# A nanobody against an Fe-S oxidoreductase

Our target is an Fe-S oxidoreductase from unclassified Thermoplasmatales, possibly just one domain of it: MNVKIIKSLKKIYISIPSFNCQNCHQCCGPIIWFEPEEILIKDYLIKKKINRIIWTKEEFKHNKMRCPYIINDKCIIYPVRPIVCRLQGNISDLKCKLSTNCKLMSQNELNFIREEFIKLIKQTNGINILYSTYKPEYESVP

Our starting binder is this nanobody: QVQLVESGGGLVQPGRSLRLSCAASGYTFVLFDMAWYRQAPGKQRELVASISFSGFTNYADSVKGRFTISRDNGKNTVYLQMNSLKPEDTAVYYCNVEELGYWGQGTQVTVSS

Folding the sequences together gives this model.
């Protein structure tokens, strides 16, 4: 169950090109992720004894909208970062301003990742569950 | 649960324009197709415009040339620019994440003299 989900997610992650991040953190802001990613992130946080961090809107403003997992200019959850953080610099909609000579992902590569990731979200019953570094929107009424 | 929030609706005269926005706080659209649907009283909900994760757009024949769908993944927002509005465009407009089945609560657009 979780082993199969983790294998599938890692297969998706391997298919996203590596990109030489210059650690400027301009794209490292509030993020959300789904249940497949949470399985990996939760396990990592526990094993590394890292506290889960969720900031209010005011806390983000005080910290210049920077991701709370950036500690001493490094992402302390980098090995398990969500898919959106892995797509930075690899697709035209999320180009890195300091981009090197990395080639953008092809349409076929993006289609594969999209199809596999959406399938994985549905398999984990994760459609109705989002995780975030930002305090969730109010869900007081369905 | 994710709540999609539409805004920008209102009462306008024929020939005028409105811009609808759809946002989900903290939610990125980058891998998902987004769409606008509308529903007039007594009618079935119909697709107005869609934009794929890769940027391809599609429009209902009744709005082609007048409406433009766009997305800003950096702001987690999808827009519907509605020009040359007609009384027939009167409806509740809904934002939708196609693959996930997320819907907003809708925003009323009324085109009336």
């Amino acid at each position: 169950m979780n082993v199969k989900i983790i294998k599938s997610l890692k297969k998706i992650y391997i298919s996203i090109p590596s990109f030489n991040c210059q650690n400027c953190h301009q794209c490292c802001g509030p993020i959300i992720w789904f249940e497949p990613e949470e399985i990996l992130i939760k396990d990592y946080l526990i094993k590394k004894k890292i506290n889960r961090i969720i900031w209010t809107k005011e806390e983000f403003k005080h910290n210049k909208m920077r991701c709370p997992y950036i500690i001493n200019d490094k992402c302390i959850i980098y090995p398990v970062r969500p898919i959106v953080c892995r797509l930075q610099g690899n697709i035209s909609d999320l180009k890195c301003k300091l981009s090197t000579n990395c080639k953008l992902m092809s349409q076929n590569e993006l289609n594969f990742i999209r199809e596999e990731f959406i399938k994985l979200i549905k398999q984990t019953n994760g459609i109705n569950i989002l995780y975030s570094t930002y305090k969730p929107e109010y869900e007081s009424v369905p | 649960q994710v709540q999609l929030v539409e805004s920008g609706g209102g009462l306008v005269q024929p020939g005028r324009s409105l811009r609808l926005s759809c946002a989900a706080s903290g939610y990125t659209f980058v891998l998902f197709d987004m769409a606008w649907y509308r529903q007039a009283p007594g009618k079935q909900r119909e697709l107005v415009a869609s934009i794929s994760f890769s940027g391809f757009t599609n429009y209902a024949d009744s709005v082609k040339g007048r409406f433009t769908i766009s997305r800003d993944n950096g702001k987690n927002t999808v827009y519907l620019q509605m020009n040359s509005l007609k009384p027939e465009d009167t409806a509740v407009y809904y934002c939708n994440v196609e693959e996930l089945g997320y819907w907003g609560q809708g925003t009323q657009v009324t085109v009336s003299s």

Residues are numbered sequentially along each chain, without an antibody scheme. Every structure and every change in binding here is a computational prediction, not an experimental observation.

The target's site combines helical residues, including V84, L87, R114 and I118, with loop residues such as I32, F34, I91 and I127. The nanobody lays CDR1 across this largely hydrophobic surface, with CDR2 and CDR3 alongside, and its D33 and E99 form salt bridges with target R114. We compare each variant with the current lead, initially the starting sequence.

## Across the three binding loops

We begin with Y27→P + F53→W, which is predicted to bind better. In CDR1, the tyrosine lay against target I32, F34 and L130, whereas proline meets V84 and L94. In CDR2, tryptophan keeps the phenylalanine's contacts with target L110, N111 and R114 and extends to Q107. A stiffer loop or a broader ring could help, but we cannot separate them. Both mutations go forward.

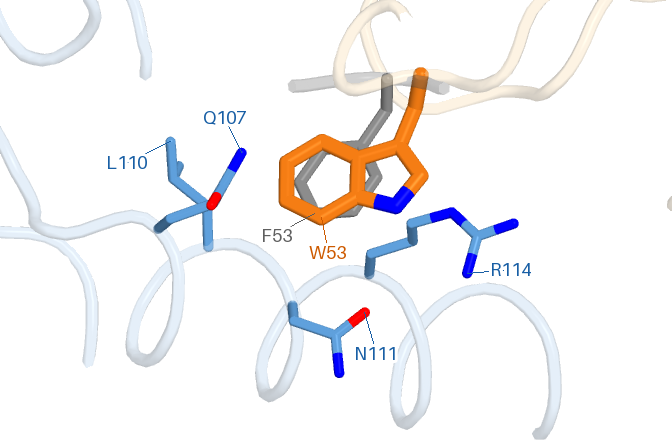
F53→W beside target Q107, L110, N111 and R114, with the old side chain gray, the new one orange and target residues blue. Here and below, any dashes link polar atoms that lie close in one sampled model; the text follows the consensus of the predictions, so the two can differ.

S54→A + Y102→T is predicted to bind far worse. Binder S54 only grazed target Q107, while Y102 in CDR3 rested on target L130. Losing that aromatic ring may matter, but the variant cannot be placed reliably, and either mutation could be responsible.

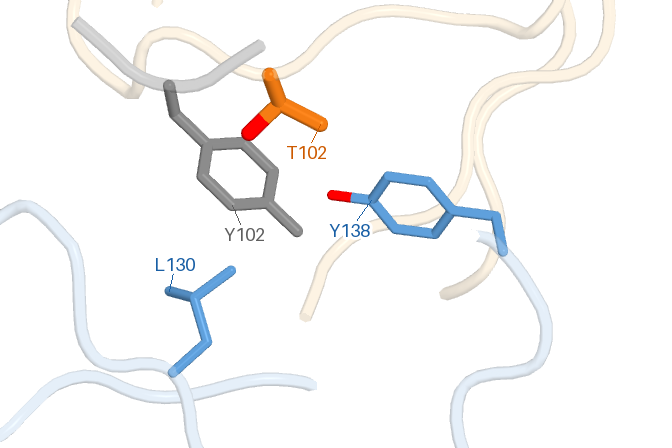
Y102→T with target L130 and Y138.

The calculation strongly disfavors F32→S + G101→Y. Binder F32 sat against target F34 and I118, and G101 hardly reached target N128. No trustworthy binding arrangement emerges. Serine gives up a hydrophobic ring, and tyrosine adds bulk where CDR3 had no side chain; both are plausible costs.

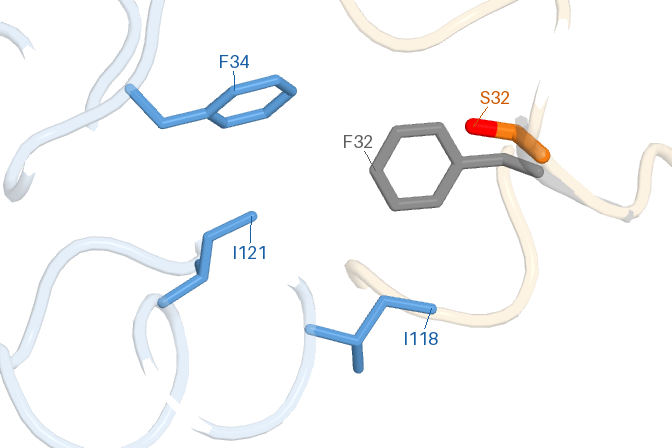
F32→S near target F34, I118 and I121, with the variant laid onto the earlier design's pose.

Shortening a CDR3 acid, E99→D, is predicted to weaken binding. Aspartate retains the salt bridge to target R114 and the contact with I118, but no longer lies snugly against the arginine. Although binder F32 gains target F117, glutamate's extra methylene seems to offer a fit that charge alone does not.

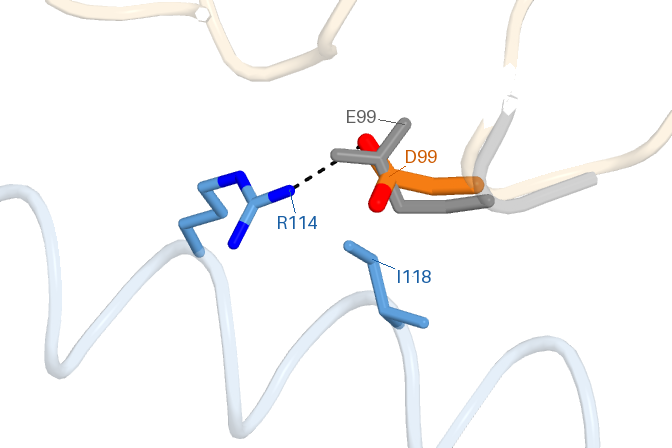
E99→D with target R114 and I118.

L31→F + G101→R is predicted to be very damaging. Binder L31 touched target L87 and made a backbone hydrogen bond to R114, while G101 skimmed target N128. The new complex is too uncertain to read. Phenylalanine might crowd the site, or arginine might be unwelcome near a target surface that already carries positive charge.

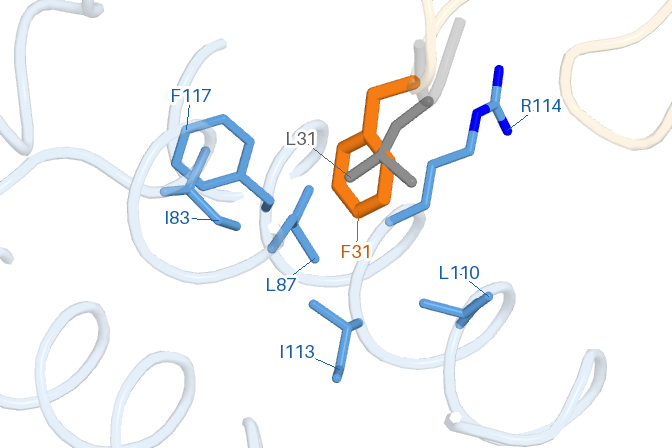
L31→F among target I83, L87, L110, I113, R114 and F117.

## Position 28 in CDR1 and position 54 in CDR2

T28→V is predicted to bind more tightly. Valine replaces threonine's hydroxyl with a methyl, giving up a hydrogen bond to the backbone of target I32 while staying against I32 and F34. Nearby, binder L31 gains target I83 and F117. These greasy surroundings appear to reward nonpolar contact over that hydrogen bond, and V28 joins the current lead.

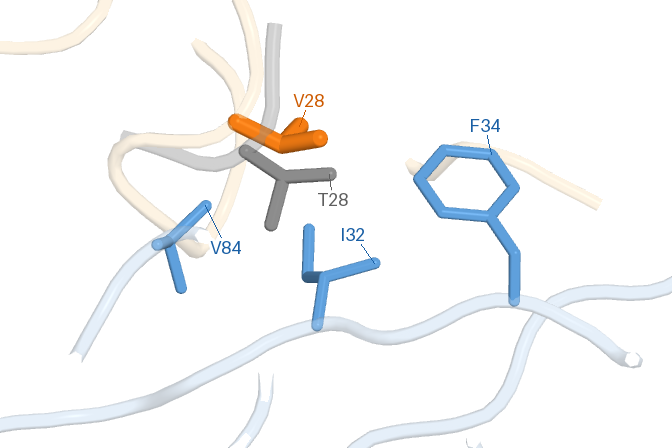
T28→V with target I32, F34 and V84.

The calculation favors S54→N. Both serine and asparagine merely brush target Q107, and binder V30 loses its contact with target D93, so the contacts do not explain the gain. We carry N54 forward.

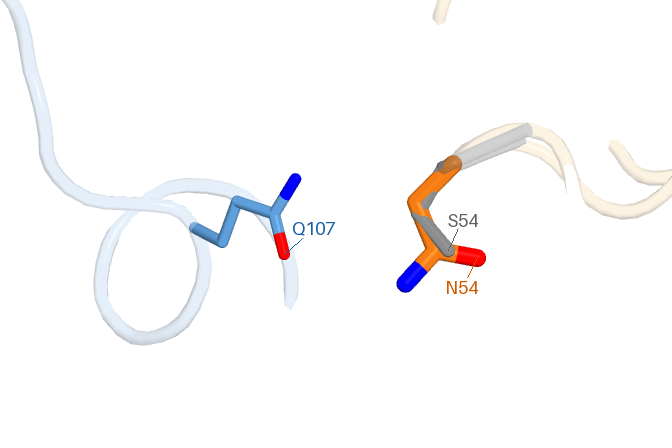
S54→N beside target Q107.

What about going back, with V28→T? It is predicted to bind worse. The hydrogen bond to the backbone of target I32 returns, and binder L31 loses target I83 and F117. This mirror image of the earlier result suggests that position 28 influences how the neighboring part of CDR1 settles. Valine stays.

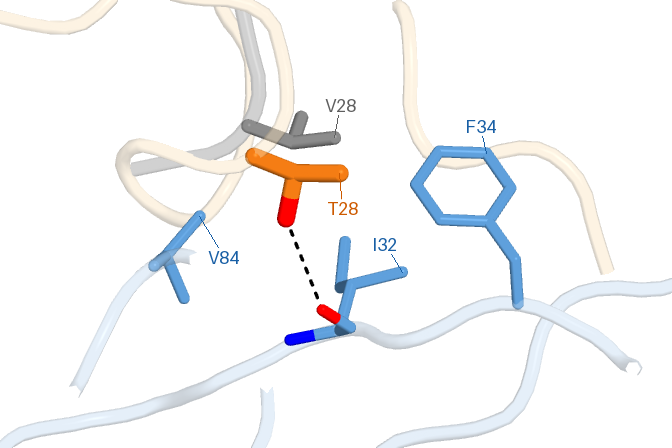
V28→T with target I32, F34 and V84.

## The hydrophobic surfaces under CDR1 and CDR3

V30→Y is predicted to bind much more weakly. Valine touched only target I91; tyrosine spreads over V84, L87, I91 and L94 and hydrogen-bonds to the backbone of V84. However, binder L31 loses side-chain contact with target I83 and R114, and binder E99 loses a backbone hydrogen bond to target K122. In this version of the loop, the ring seems to fit at its neighbors' expense.

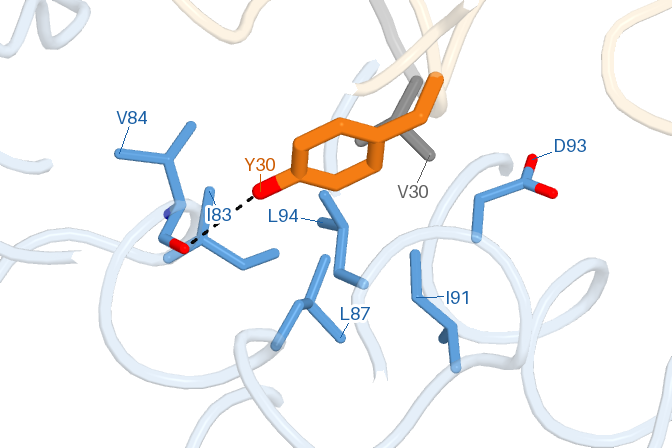
V30→Y among target I83, V84, L87, I91, D93 and L94.

In CDR3, L100→F is predicted to be damaging. Phenylalanine keeps leucine's contacts with target F34 and I121 and adds I127, but the backbone hydrogen bond from binder E99 to target K122 disappears. The larger ring may nudge the loop out of place, so we keep leucine.

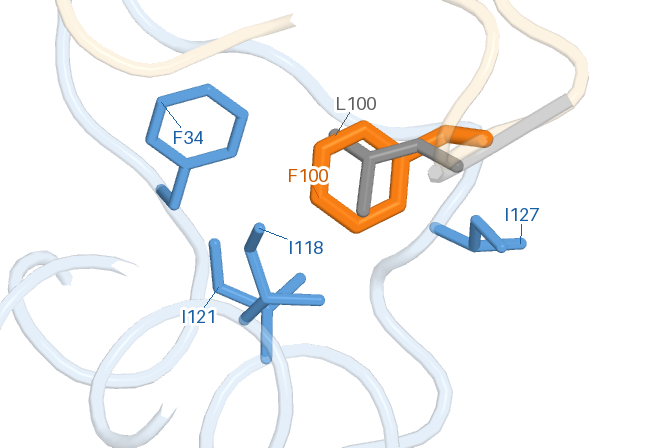
L100→F with target F34, I118, I121 and I127.

V30→F is strongly disfavored by the calculation. The ring reaches beyond valine's partner, target I91, to L87 and L94, while binder L31 again loses target I83. Since phenylalanine has no hydroxyl, aromatic bulk looks like the difficulty it shares with tyrosine in the current lead.

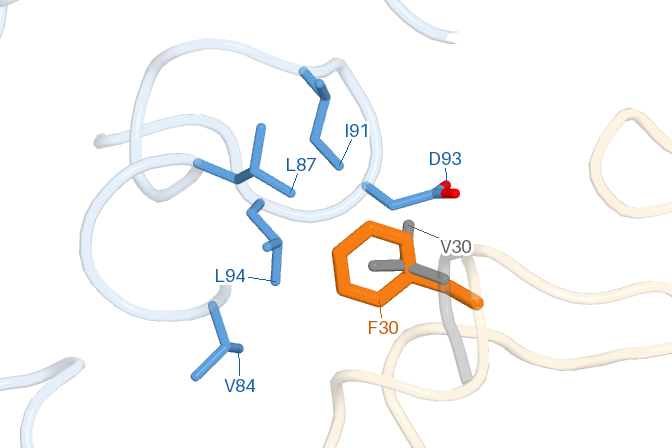
V30→F among target V84, L87, I91, D93 and L94.

With P27→V, the nanobody is predicted to bind more weakly. Proline rested on target V84, whereas valine makes only glancing contact with target I32. Proline's constrained backbone may help hold CDR1 against the surface, and it stays.

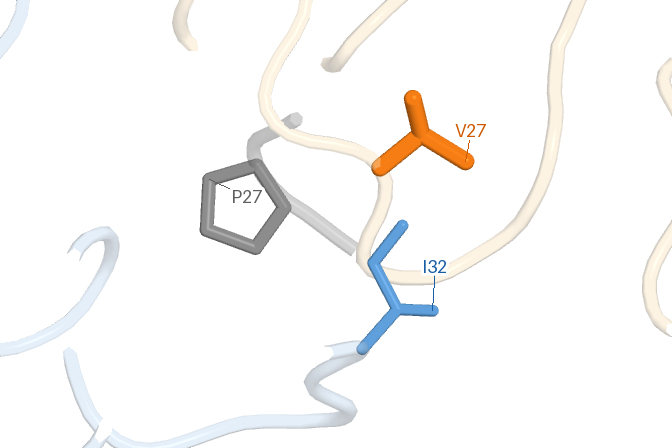
P27→V near target I32, with the old binder laid onto the new pose.

G26→F + V30→Y is predicted to be advantageous. Glycine scarcely met target P30 and I32, but phenylalanine lies against target I127. Tyrosine extends from target I91 to L87, D93 and L94. The whole pose shifts: binder P27 trades target V84 for I32, W33 and F34, and binder L31 leaves target I83 and L87.

Recall that the same tyrosine alone was strongly disfavored. Adding F26 may allow a seating that accommodates it, though we have no variant with F26 alone. Both mutations enter the current lead.

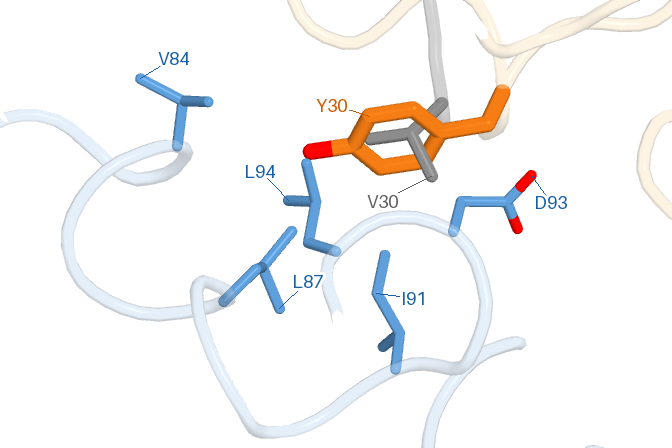
V30→Y, in the variant that also carries G26→F, among target V84, L87, I91, D93 and L94.

## Around target R114 and I118

L31→V is predicted to bind far worse. In the current lead, leucine lies against target L110 and R114 and makes its backbone hydrogen bond to R114. With valine, the model finds no dependable placement. A shorter side chain, branched close to the backbone, may neither fill the space nor preserve that bond's geometry.

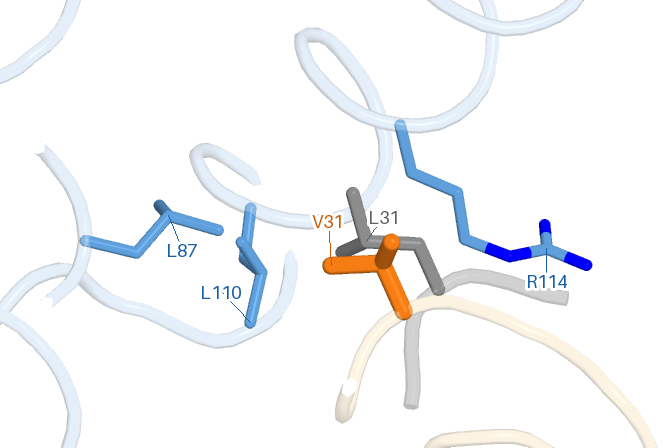
L31→V with target L87, L110 and R114.

The calculation also strongly disfavors L31→E + F32→M, leaving the arrangement unresolved. Glutamate puts a charge where leucine met target L110 and R114, and methionine replaces the ring that met target F34 and I118. The nearby arginine evidently does not guarantee a home for another acid, but we cannot divide the blame.

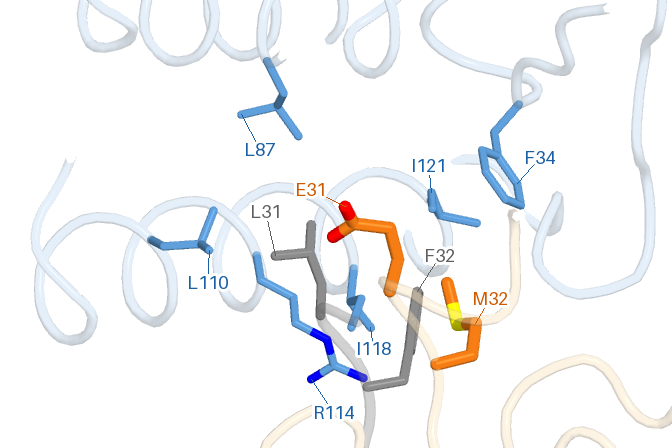
L31→E + F32→M among target F34, L87, L110, R114, I118 and I121.

V28→T + W53→M is predicted to be severely damaging. Valine contacted target F34 and V84; tryptophan covered target Q107, L110, N111 and R114 and hydrogen-bonded to N111. The variant has no reliable pose. Methionine lacks both the flat ring and its hydrogen-bond donor, but threonine was already disfavored in an earlier lead, so both mutations may contribute.

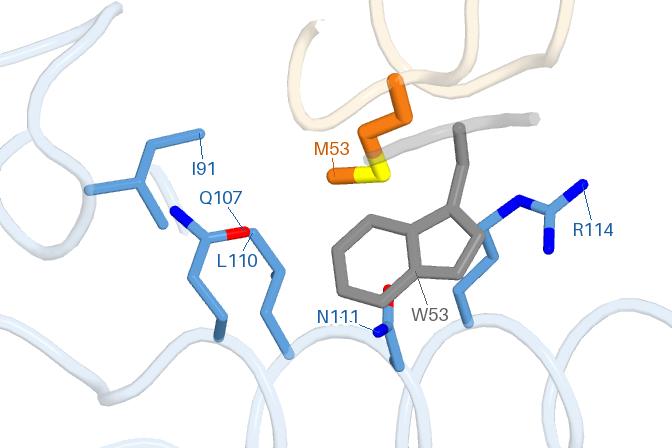
W53→M with target I91, Q107, L110, N111 and R114.

For E99→W, predicted binding is much weaker. Glutamate paired with target R114 and touched I118, while the tryptophan variant cannot be positioned with confidence. A bulky neutral ring cannot make that salt bridge. Taken with the aspartate result, this suggests that both charge and reach matter.

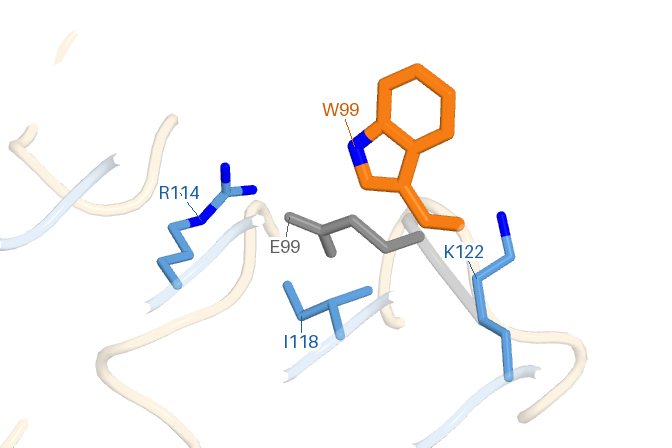
E99→W near target R114, I118 and K122, with the variant laid onto the earlier design's pose.

F32→L is predicted to bind far more weakly. Leucine still touches target I118 but loses target F34, and binder V28 loses target V84. Hydrophobicity alone appears insufficient: phenylalanine's ring spans a gap that leucine does not. We keep F32.

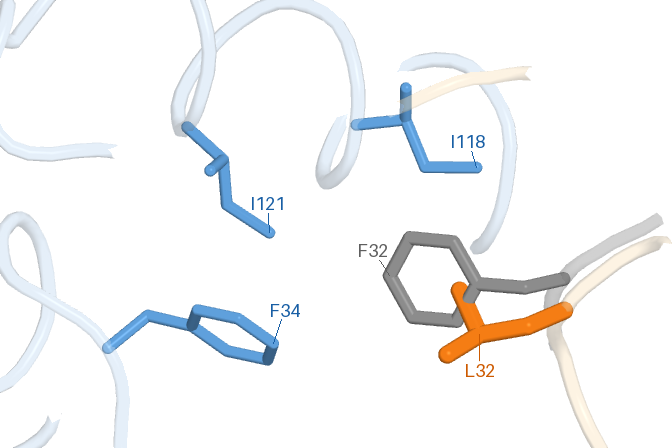
F32→L with target F34, I118 and I121.

## What this target wants

The best design carries G26→F + Y27→P + T28→V + V30→Y + F53→W + S54→N. It is predicted to bind far better than the start, with a confidently modelled interface.

Its sequence is: QVQLVESGGGLVQPGRSLRLSCAASFPVFYLFDMAWYRQAPGKQRELVASISWNGFTNYADSVKGRFTISRDNGKNTVYLQMNSLKPEDTAVYYCNVEELGYWGQGTQVTVSS

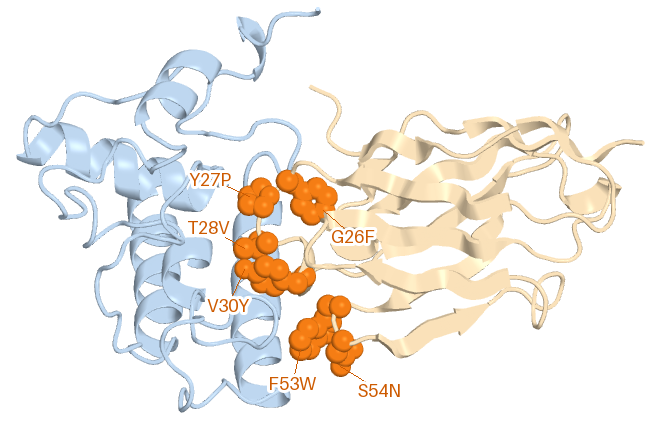
The whole final complex, with the target pale blue, the binder pale orange and side chains that differ from the start as orange spheres.

The predictions favor a closely fitted, hydrophobic CDR1. That means proline at binder position 27, valine at 28, leucine at 31 against target L110 and R114, and phenylalanine at 32 spanning target F34 and I118. Tyrosine at binder position 30, over target L87, I91 and L94, is favored only in company with binder F26, which reaches target I127.

Around target R114, the favored design keeps two acids, D33 and E99; glutamate is preferred at 99, while D33 is untested. Binder W53 covers the adjoining helical surface, though its benefit is never isolated, and N54 is favored for reasons the contacts leave open. In CDR3, leucine is preferred to phenylalanine at 100.

The predictions argue against shrinking binder L31 or F32, returning a hydroxyl to position 28, shortening or neutralizing E99, and placing a ring at 30 on its own. On this surface, they favor an added contact only when the surrounding loop can accommodate it.